# Tuning a Minibinder's Sheet Against a DJ-1/PfpI Domain

We begin with a 67-residue minibinder that lays three strands against a patch of helices and loops on its target, a DJ-1/PfpI domain-containing protein from Protostomia. Nobody has measured binding here; every structure and outcome is a computed prediction.

Target sequence: MTKQALIILAEGAEEMEAVITIDTLRRGGIDVVVAGLAGKEVVKCSRMVSILPDTSLEEAQKNSLYDVVILPGGLKGAELLSESQLVGQILKQHEKEGKIVAAICAAPIAFKSHGIASGKSITSYPSMKERLVDTYQYNDGDRVVVDGNVTTSRGPGTAFEFALSLVEQLVGKEVADSLVSQMILKI

Starting binder: QKFKILEARLREWEDFNGRPEYYLYVFYENEDGTFGEKYFHVEGDASPEEKAAFVKASKAIVEAVKQ

A model of the two together, with the target as the first chain:
């Protein structure tokens, strides 16, 4: 049974985090749906890379459930994800059903905005810490933090580790380990 | 075709070059009871006239939804 991932791509998303996560998960045999927050239109990312999503979030949410819902960073992108009621509904549904909810860099602020994972251990981009410590057990010692069905990481420099953690959780350690040599990663 | 707008918000951001750009967020309920959302956007390099028209129309929508 093929695992399914939803990645929600908003204007201003961190393109390294988005693309590395998509690429790594697909190499791991995971079916990744790239859903545009604003629709099917091209998304202009934080450093002006343009990405054409697979579909709109409105269309993507018509599936029953994904095995993981993934929020890439980028401050503007994270703020838009935080302000979207549809994102909130999707995150709450998946959390309630015990599916993985994952956010990297600035994106964990969207978990707070939508009441996701309260009290869990998380990390984020360092400058977001002050916004998160009143709600979460903040961990700035680890590059990827997994607490039950919640996975968070710190920024573009941890994106491979973030994605490999998700591959391990979804399809196993052997698959995740094989990707390290396949992708010539030094981690 | 029929939908009910539940929320609308106008947001200002700066583009990569520091120019103001605007987003109108609309959250709505479809006829079949499912929810959707749309973002409408005027780019930072749009003319002052385009930005003013976008902001004026957006504010009217936000006010209409508040009723």

On the binder's first strand, Glu7, Arg9, Arg11 and Trp13 follow the target from Gln85 back to Lys76. On the second, Glu21 and Tyr23 engage the target's Lys76, while Tyr25 and Phe27 meet its Gln85. On the third, Glu37 hydrogen-bonds to the target's Ser84 and Leu86 backbone, and Tyr39 covers its Leu37 and Ala38.

Each round changes the best binder so far, which we call the reference.

## Round 1: Glu7Lys, Arg9Ile, Phe27Leu, Glu37Pro

Here we model Glu7Lys, Arg9Ile, Phe27Leu and Glu37Pro, and they appear to impair predicted binding severely. The original residues all contact the target between Glu83 and Leu86, and the variant cannot be placed reliably. Proline lacks Glu37's hydrogen-bonding side chain and may distort the strand, but we cannot single it out. We keep the starting design.

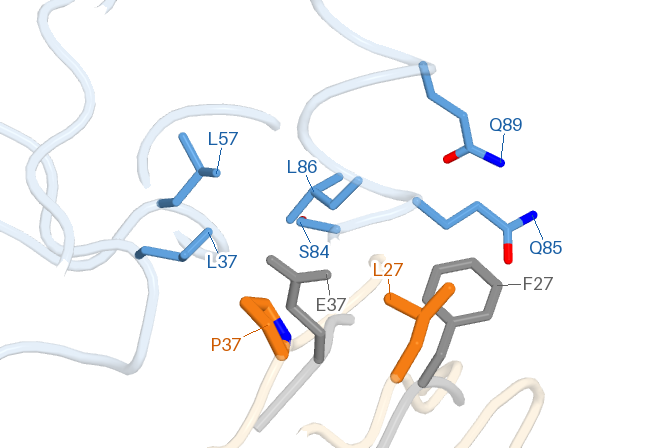
Glu37Pro and Phe27Leu near the target's Ser84, Gln85 and Leu86, with old side chains gray, new ones orange and target residues blue. Dashes in these pictures mark polar contacts in a single prediction; the text goes by what most predictions agree on, which may be fewer bonds.

## Round 2: Phe16Tyr

With Phe16Tyr, predicted binding comes out about equal to the reference. In this loop, phenylalanine rests on the target's Met48, and tyrosine reaches Arg47 as well. The added contact apparently counts for little, so Phe16 stays.

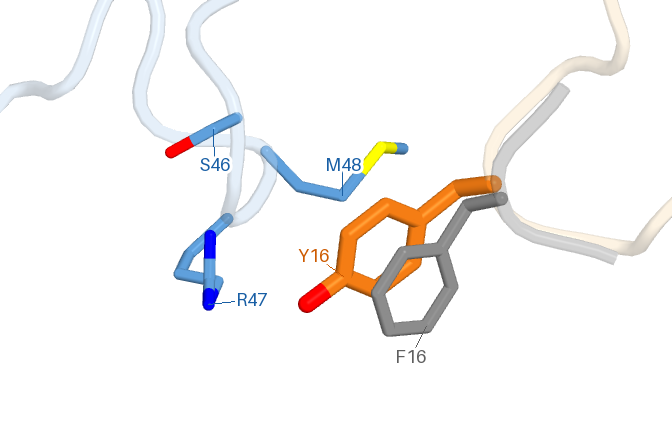
Phe16Tyr beside the target's Ser46, Arg47 and Met48.

## Round 3: Trp13Phe, Gly36Ser

The computed outcome for Trp13Phe and Gly36Ser, against the reference, is a large gain. The smaller ring keeps contact with the target's Lys76 and Glu79 and adds Leu80, perhaps fitting more snugly. On the third strand, serine hydrogen-bonds to the target's Glu58, which glycine only grazes, while binder Tyr28 loses its bond to that residue. Either change could be responsible, and both enter the reference.

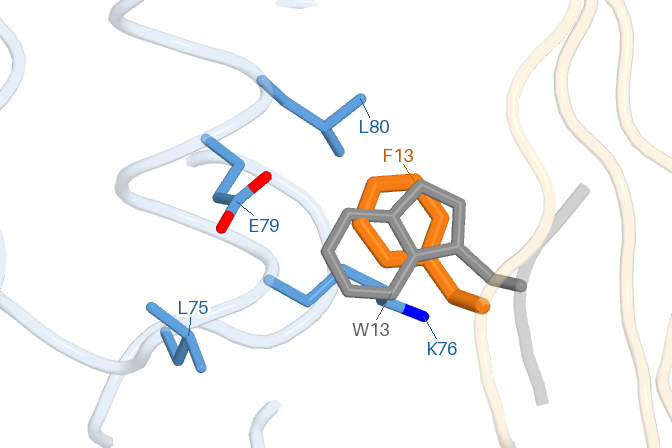
Trp13Phe among the target's Lys76, Glu79 and Leu80.

## Round 4: Ser36Lys, Glu43Met

A note on Ser36Lys and Glu43Met: they sharply weaken predicted affinity. Lysine replaces serine's hydrogen bond to the target's Glu58 with a salt bridge. Methionine, in a loop, gives up Glu43's salt bridge to the target's Lys44 and finds no lasting partner. The new charge pair may not repay the lost one, though neither change is isolated. We take neither.

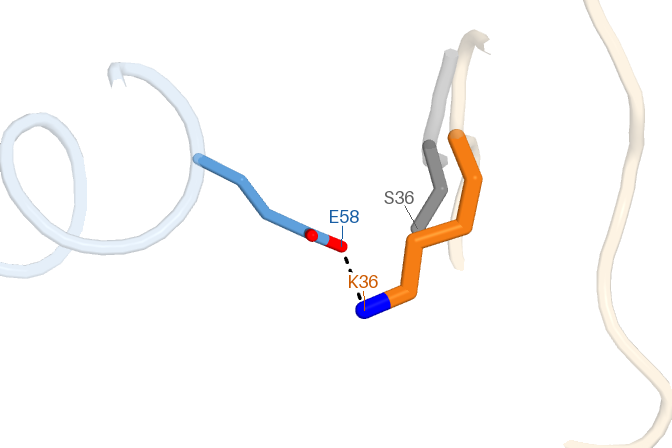
Ser36Lys next to the target's Glu58.

## Round 5: Arg9Tyr

It seems that Arg9Tyr, placed in the reference, is unfavorable to modeled binding. Both side chains lie against the target's Glu83, but only arginine hydrogen-bonds to its backbone. A long, flexible donor probably reaches that backbone more easily than a rigid ring, and Arg9 stays.

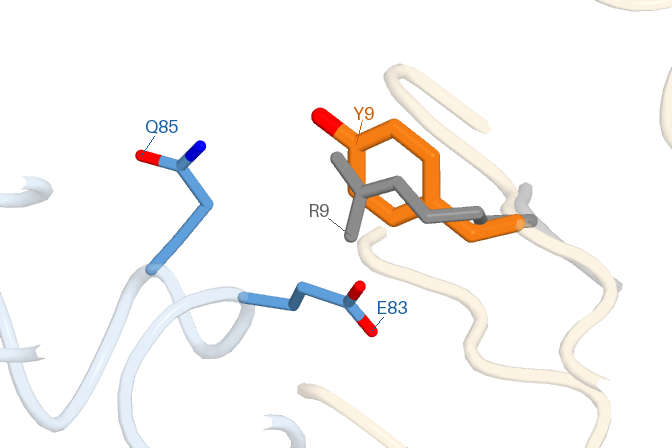
Arg9Tyr near the target's Glu83 and Gln85.

## Round 6: Glu7Pro, Arg9Lys, Glu21Lys, Tyr25Arg

If Glu7Pro, Arg9Lys, Glu21Lys and Tyr25Arg are tested together, they are expected to come out far behind the reference. No dependable binding position emerges. Plausibly, reversing Glu21's charge turns attraction to the target's Lys76 into repulsion, while the other changes disturb hydrogen bonds to its Glu83 and Gln85. The reference stands.

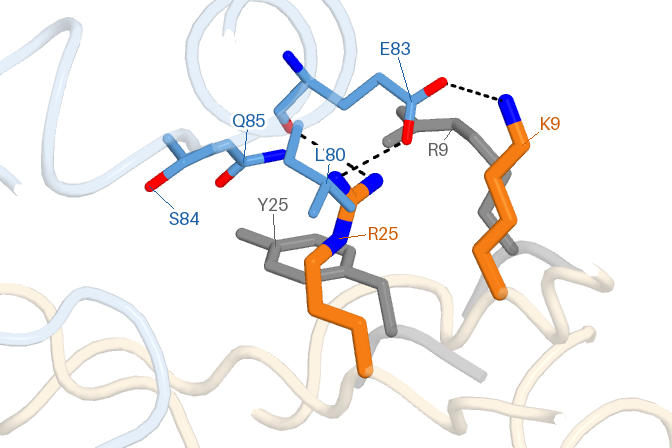
Tyr25Arg and Arg9Lys by the target's Glu83, Ser84 and Gln85.

## Round 7: Glu7Val, Arg11Thr, Tyr23Gln, Glu37Asp

Now we model Glu7Val, Arg11Thr, Tyr23Gln and Glu37Asp, and predicted binding suffers badly. The complex is too uncertain to read, but all these side chains shrink. Threonine cannot make Arg11's salt bridges to the target's Glu79 and Glu83, glutamine removes the ring beside its Lys76, and aspartate may fall short of its Ser84. We discard the set.

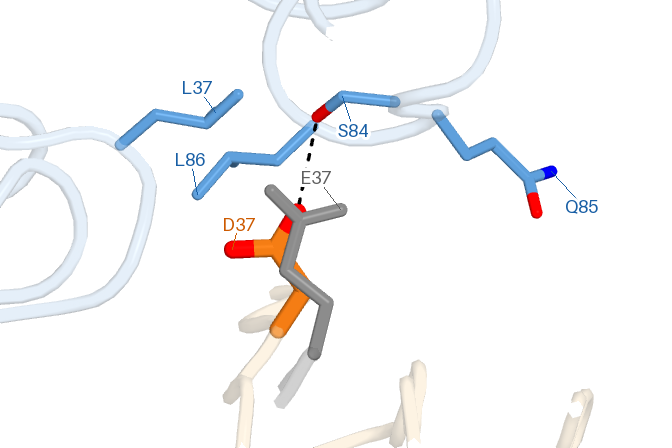
Glu37Asp facing the target's Ser84, Gln85 and Leu86.

## Round 8: Tyr39Trp

With Tyr39Trp, predicted binding comes out stronger than for the reference. Tyrosine on the third strand covers the target's Leu37 and Ala38; tryptophan keeps these and extends to Leu80 and Ser84. The broader ring likely buries more of this largely nonpolar patch. Trp39 joins the reference.

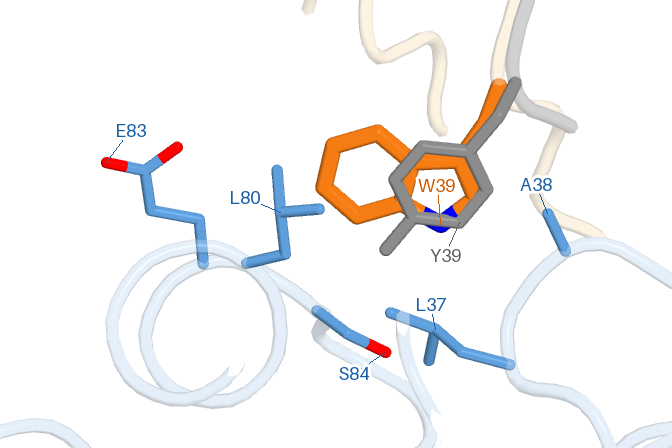
Tyr39Trp against the target's Leu37, Ala38, Leu80 and Ser84.

## Round 9: Arg11Tyr, Phe13Asp, Glu21Arg, Glu43Ala

The computed outcome for Arg11Tyr, Phe13Asp, Glu21Arg and Glu43Ala is a heavy loss, with no trustworthy placement. The changes remove the binder's salt-bridge partners for the target's Glu79, Glu83, Lys76 and Lys44. Aspartate would also put a negative charge beside the target's Glu79 and Leu80, probably a poor substitute for a ring. None is kept.

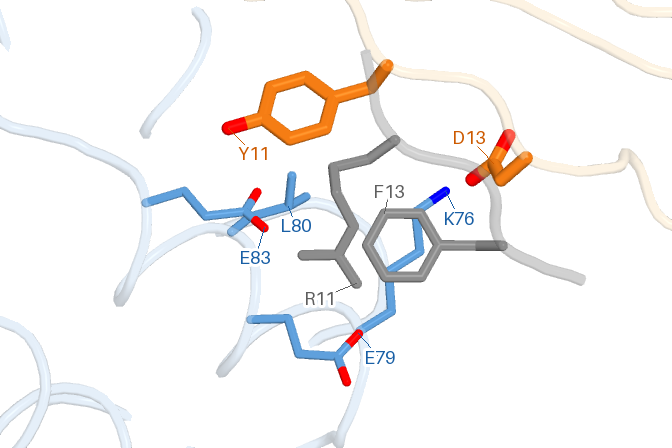
Arg11Tyr and Phe13Asp along the target's Lys76, Glu79, Leu80 and Glu83.

## Round 10: Asn17Tyr, Asp45Ser

As for Asn17Tyr and Asp45Ser, they leave predicted affinity about where it is. Neither original loop residue holds the target consistently. The tyrosine just brushes the target's Met48 and the serine stays unengaged, so we keep the reference.

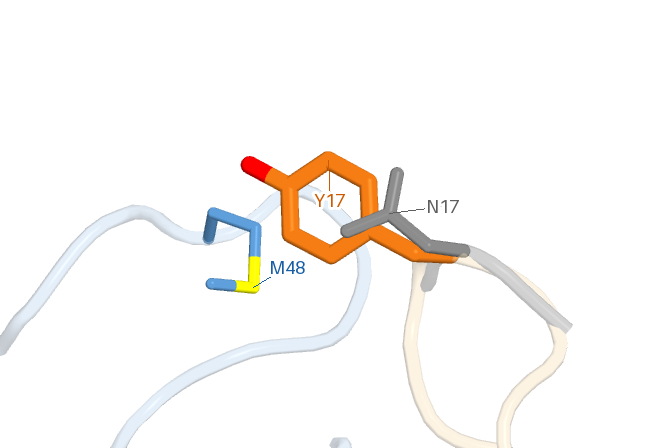
Asn17Tyr near the target's Met48.

## Round 11: Glu7Ile, Phe16Tyr, Asn17Tyr, Lys56Ala

It seems that Glu7Ile, Phe16Tyr, Asn17Tyr and Lys56Ala together are favorable to modeled binding. Isoleucine trades a hydrogen bond to the target's Gln85 for close packing, and binder Tyr25 now leans on Gln85 too. Tyr16 keeps the existing contacts with the target's Arg47 and Met48, Tyr17 skims Met48, and position 56, on the binder's helix, remains unengaged.

The tyrosines do little in earlier rounds, which hints at Ile7 without isolating it. All four go forward.

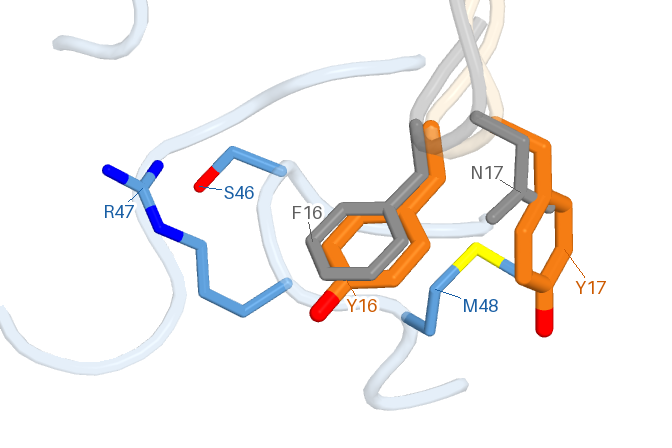
Phe16Tyr and Asn17Tyr beside the target's Ser46, Arg47 and Met48.

## Round 12: Tyr23His

If Tyr23His is tested, it is predicted to come out behind the reference. On the second strand, histidine still touches and hydrogen-bonds to the target's Lys76, but loses tyrosine's contact with Glu11 and Leu80. Binder Glu21 and Glu43 also end up near the like-charged Glu11. The larger ring apparently matters beyond its hydrogen bond, and Tyr23 stays.

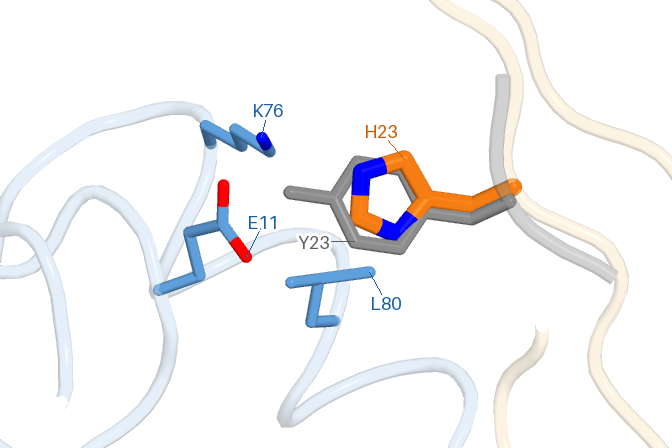
Tyr23His among the target's Glu11, Lys76 and Leu80.

## Round 13: Phe27Val

What we model here is Phe27Val, and it appears to impair predicted binding. Both residues meet the target's Gln85 from the second strand, so the contacts alone do not explain the drop. A flat ring may simply cover glutamine better. We retain Phe27.

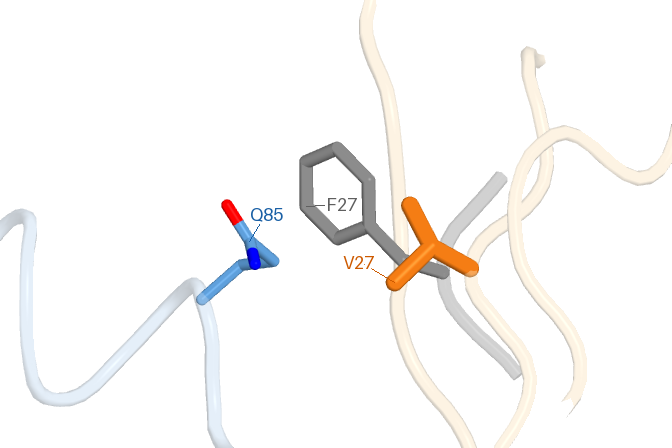
Phe27Val next to the target's Gln85.

## Round 14: Lys66Asn

With Lys66Asn, computed binding comes out roughly level with the reference. Neither residue has a lasting target contact from this spot on the binder's helix, which fits the result. Lys66 stays.

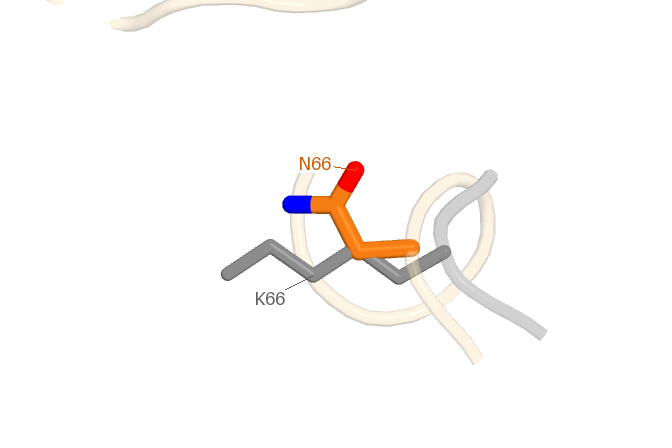
Lys66Asn, with no target residue close enough to draw.

## Round 15: Asn30Phe

The predicted outcome for Asn30Phe is a wash. This second-strand position stays unengaged with either residue. Contacts elsewhere shuffle around the target's Glu83, including a new salt bridge from binder Arg9, without evident net benefit. The reference is unchanged.

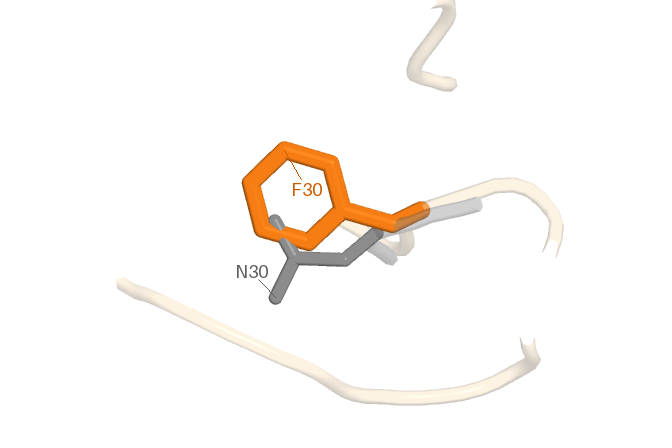
Asn30Phe, with no target residue near enough to appear.

## Round 16: Arg11Met, Tyr23Glu, Tyr25Arg, Glu43Asp

A note on Arg11Met, Tyr23Glu, Tyr25Arg and Glu43Asp: they greatly weaken predicted affinity, and the binder's placement becomes uncertain. Methionine cannot form salt bridges with the target's Glu79 and Glu83, and charged side chains replace the rings against its Leu80 and Ser84. Any of these could contribute, and we drop the set.

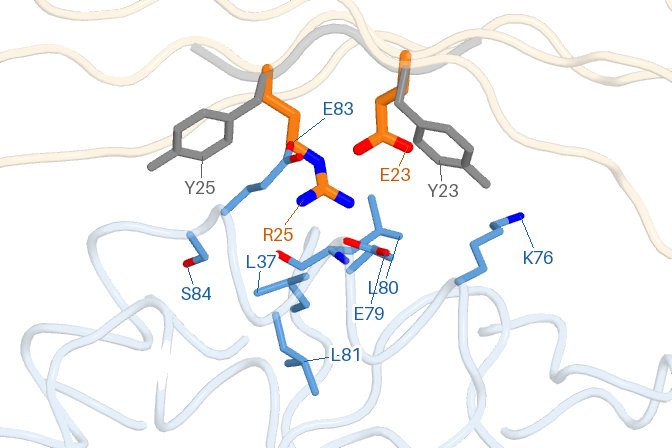
Tyr25Arg and Tyr23Glu, laid onto the reference's pose, near the target's Lys76, Leu80 and Ser84.

## What this target wants

The best design is the reference from round 11, predicted to bind far better than the start, with a confidently modeled interface. It carries Glu7Ile, Trp13Phe, Phe16Tyr, Asn17Tyr, Gly36Ser, Tyr39Trp and Lys56Ala.

Final binder: QKFKILIARLREFEDYYGRPEYYLYVFYENEDGTFSEKWFHVEGDASPEEKAAFVAASKAIVEAVKQ

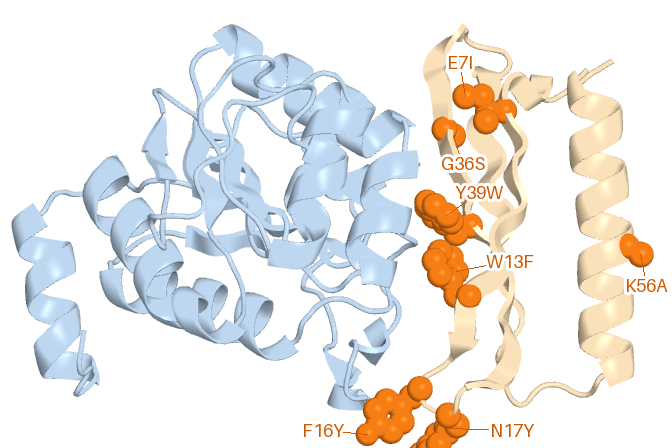
The final complex, with the target pale blue, the binder pale orange and side chains that differ from the start as orange spheres.

The predictions favor a sheet with broad aromatic side chains. Single changes support binder Trp39 over the target's Leu37, Ala38 and Leu80, binder Tyr23 against its Lys76 and Leu80, and binder Phe27 on its Gln85. The binder's Phe13, Ile7 and Tyr25 extend this surface, though their individual contributions are untested. The same caution applies to Ser36, whose hydrogen bond is not among the final contacts.

Around these rings, the predictions favor matched polar partners. Binder Arg9 bonds to the backbone of the target's Glu83, and binder Glu37 to the stretch from Ser84 to Leu86. Binder Arg11 pairs with the target's Glu79 and Glu83, Glu21 with its Lys76, and Glu43 with its Lys44. Of these, only Arg9 is changed on its own.

Changes away from the interface offer little by themselves. The predictions argue against shrinking the rings at binder positions 23 and 27 and, on the evidence of grouped changes, against prolines in the strands, charges in place of interface rings, and removing or reversing the charges that pair with the target.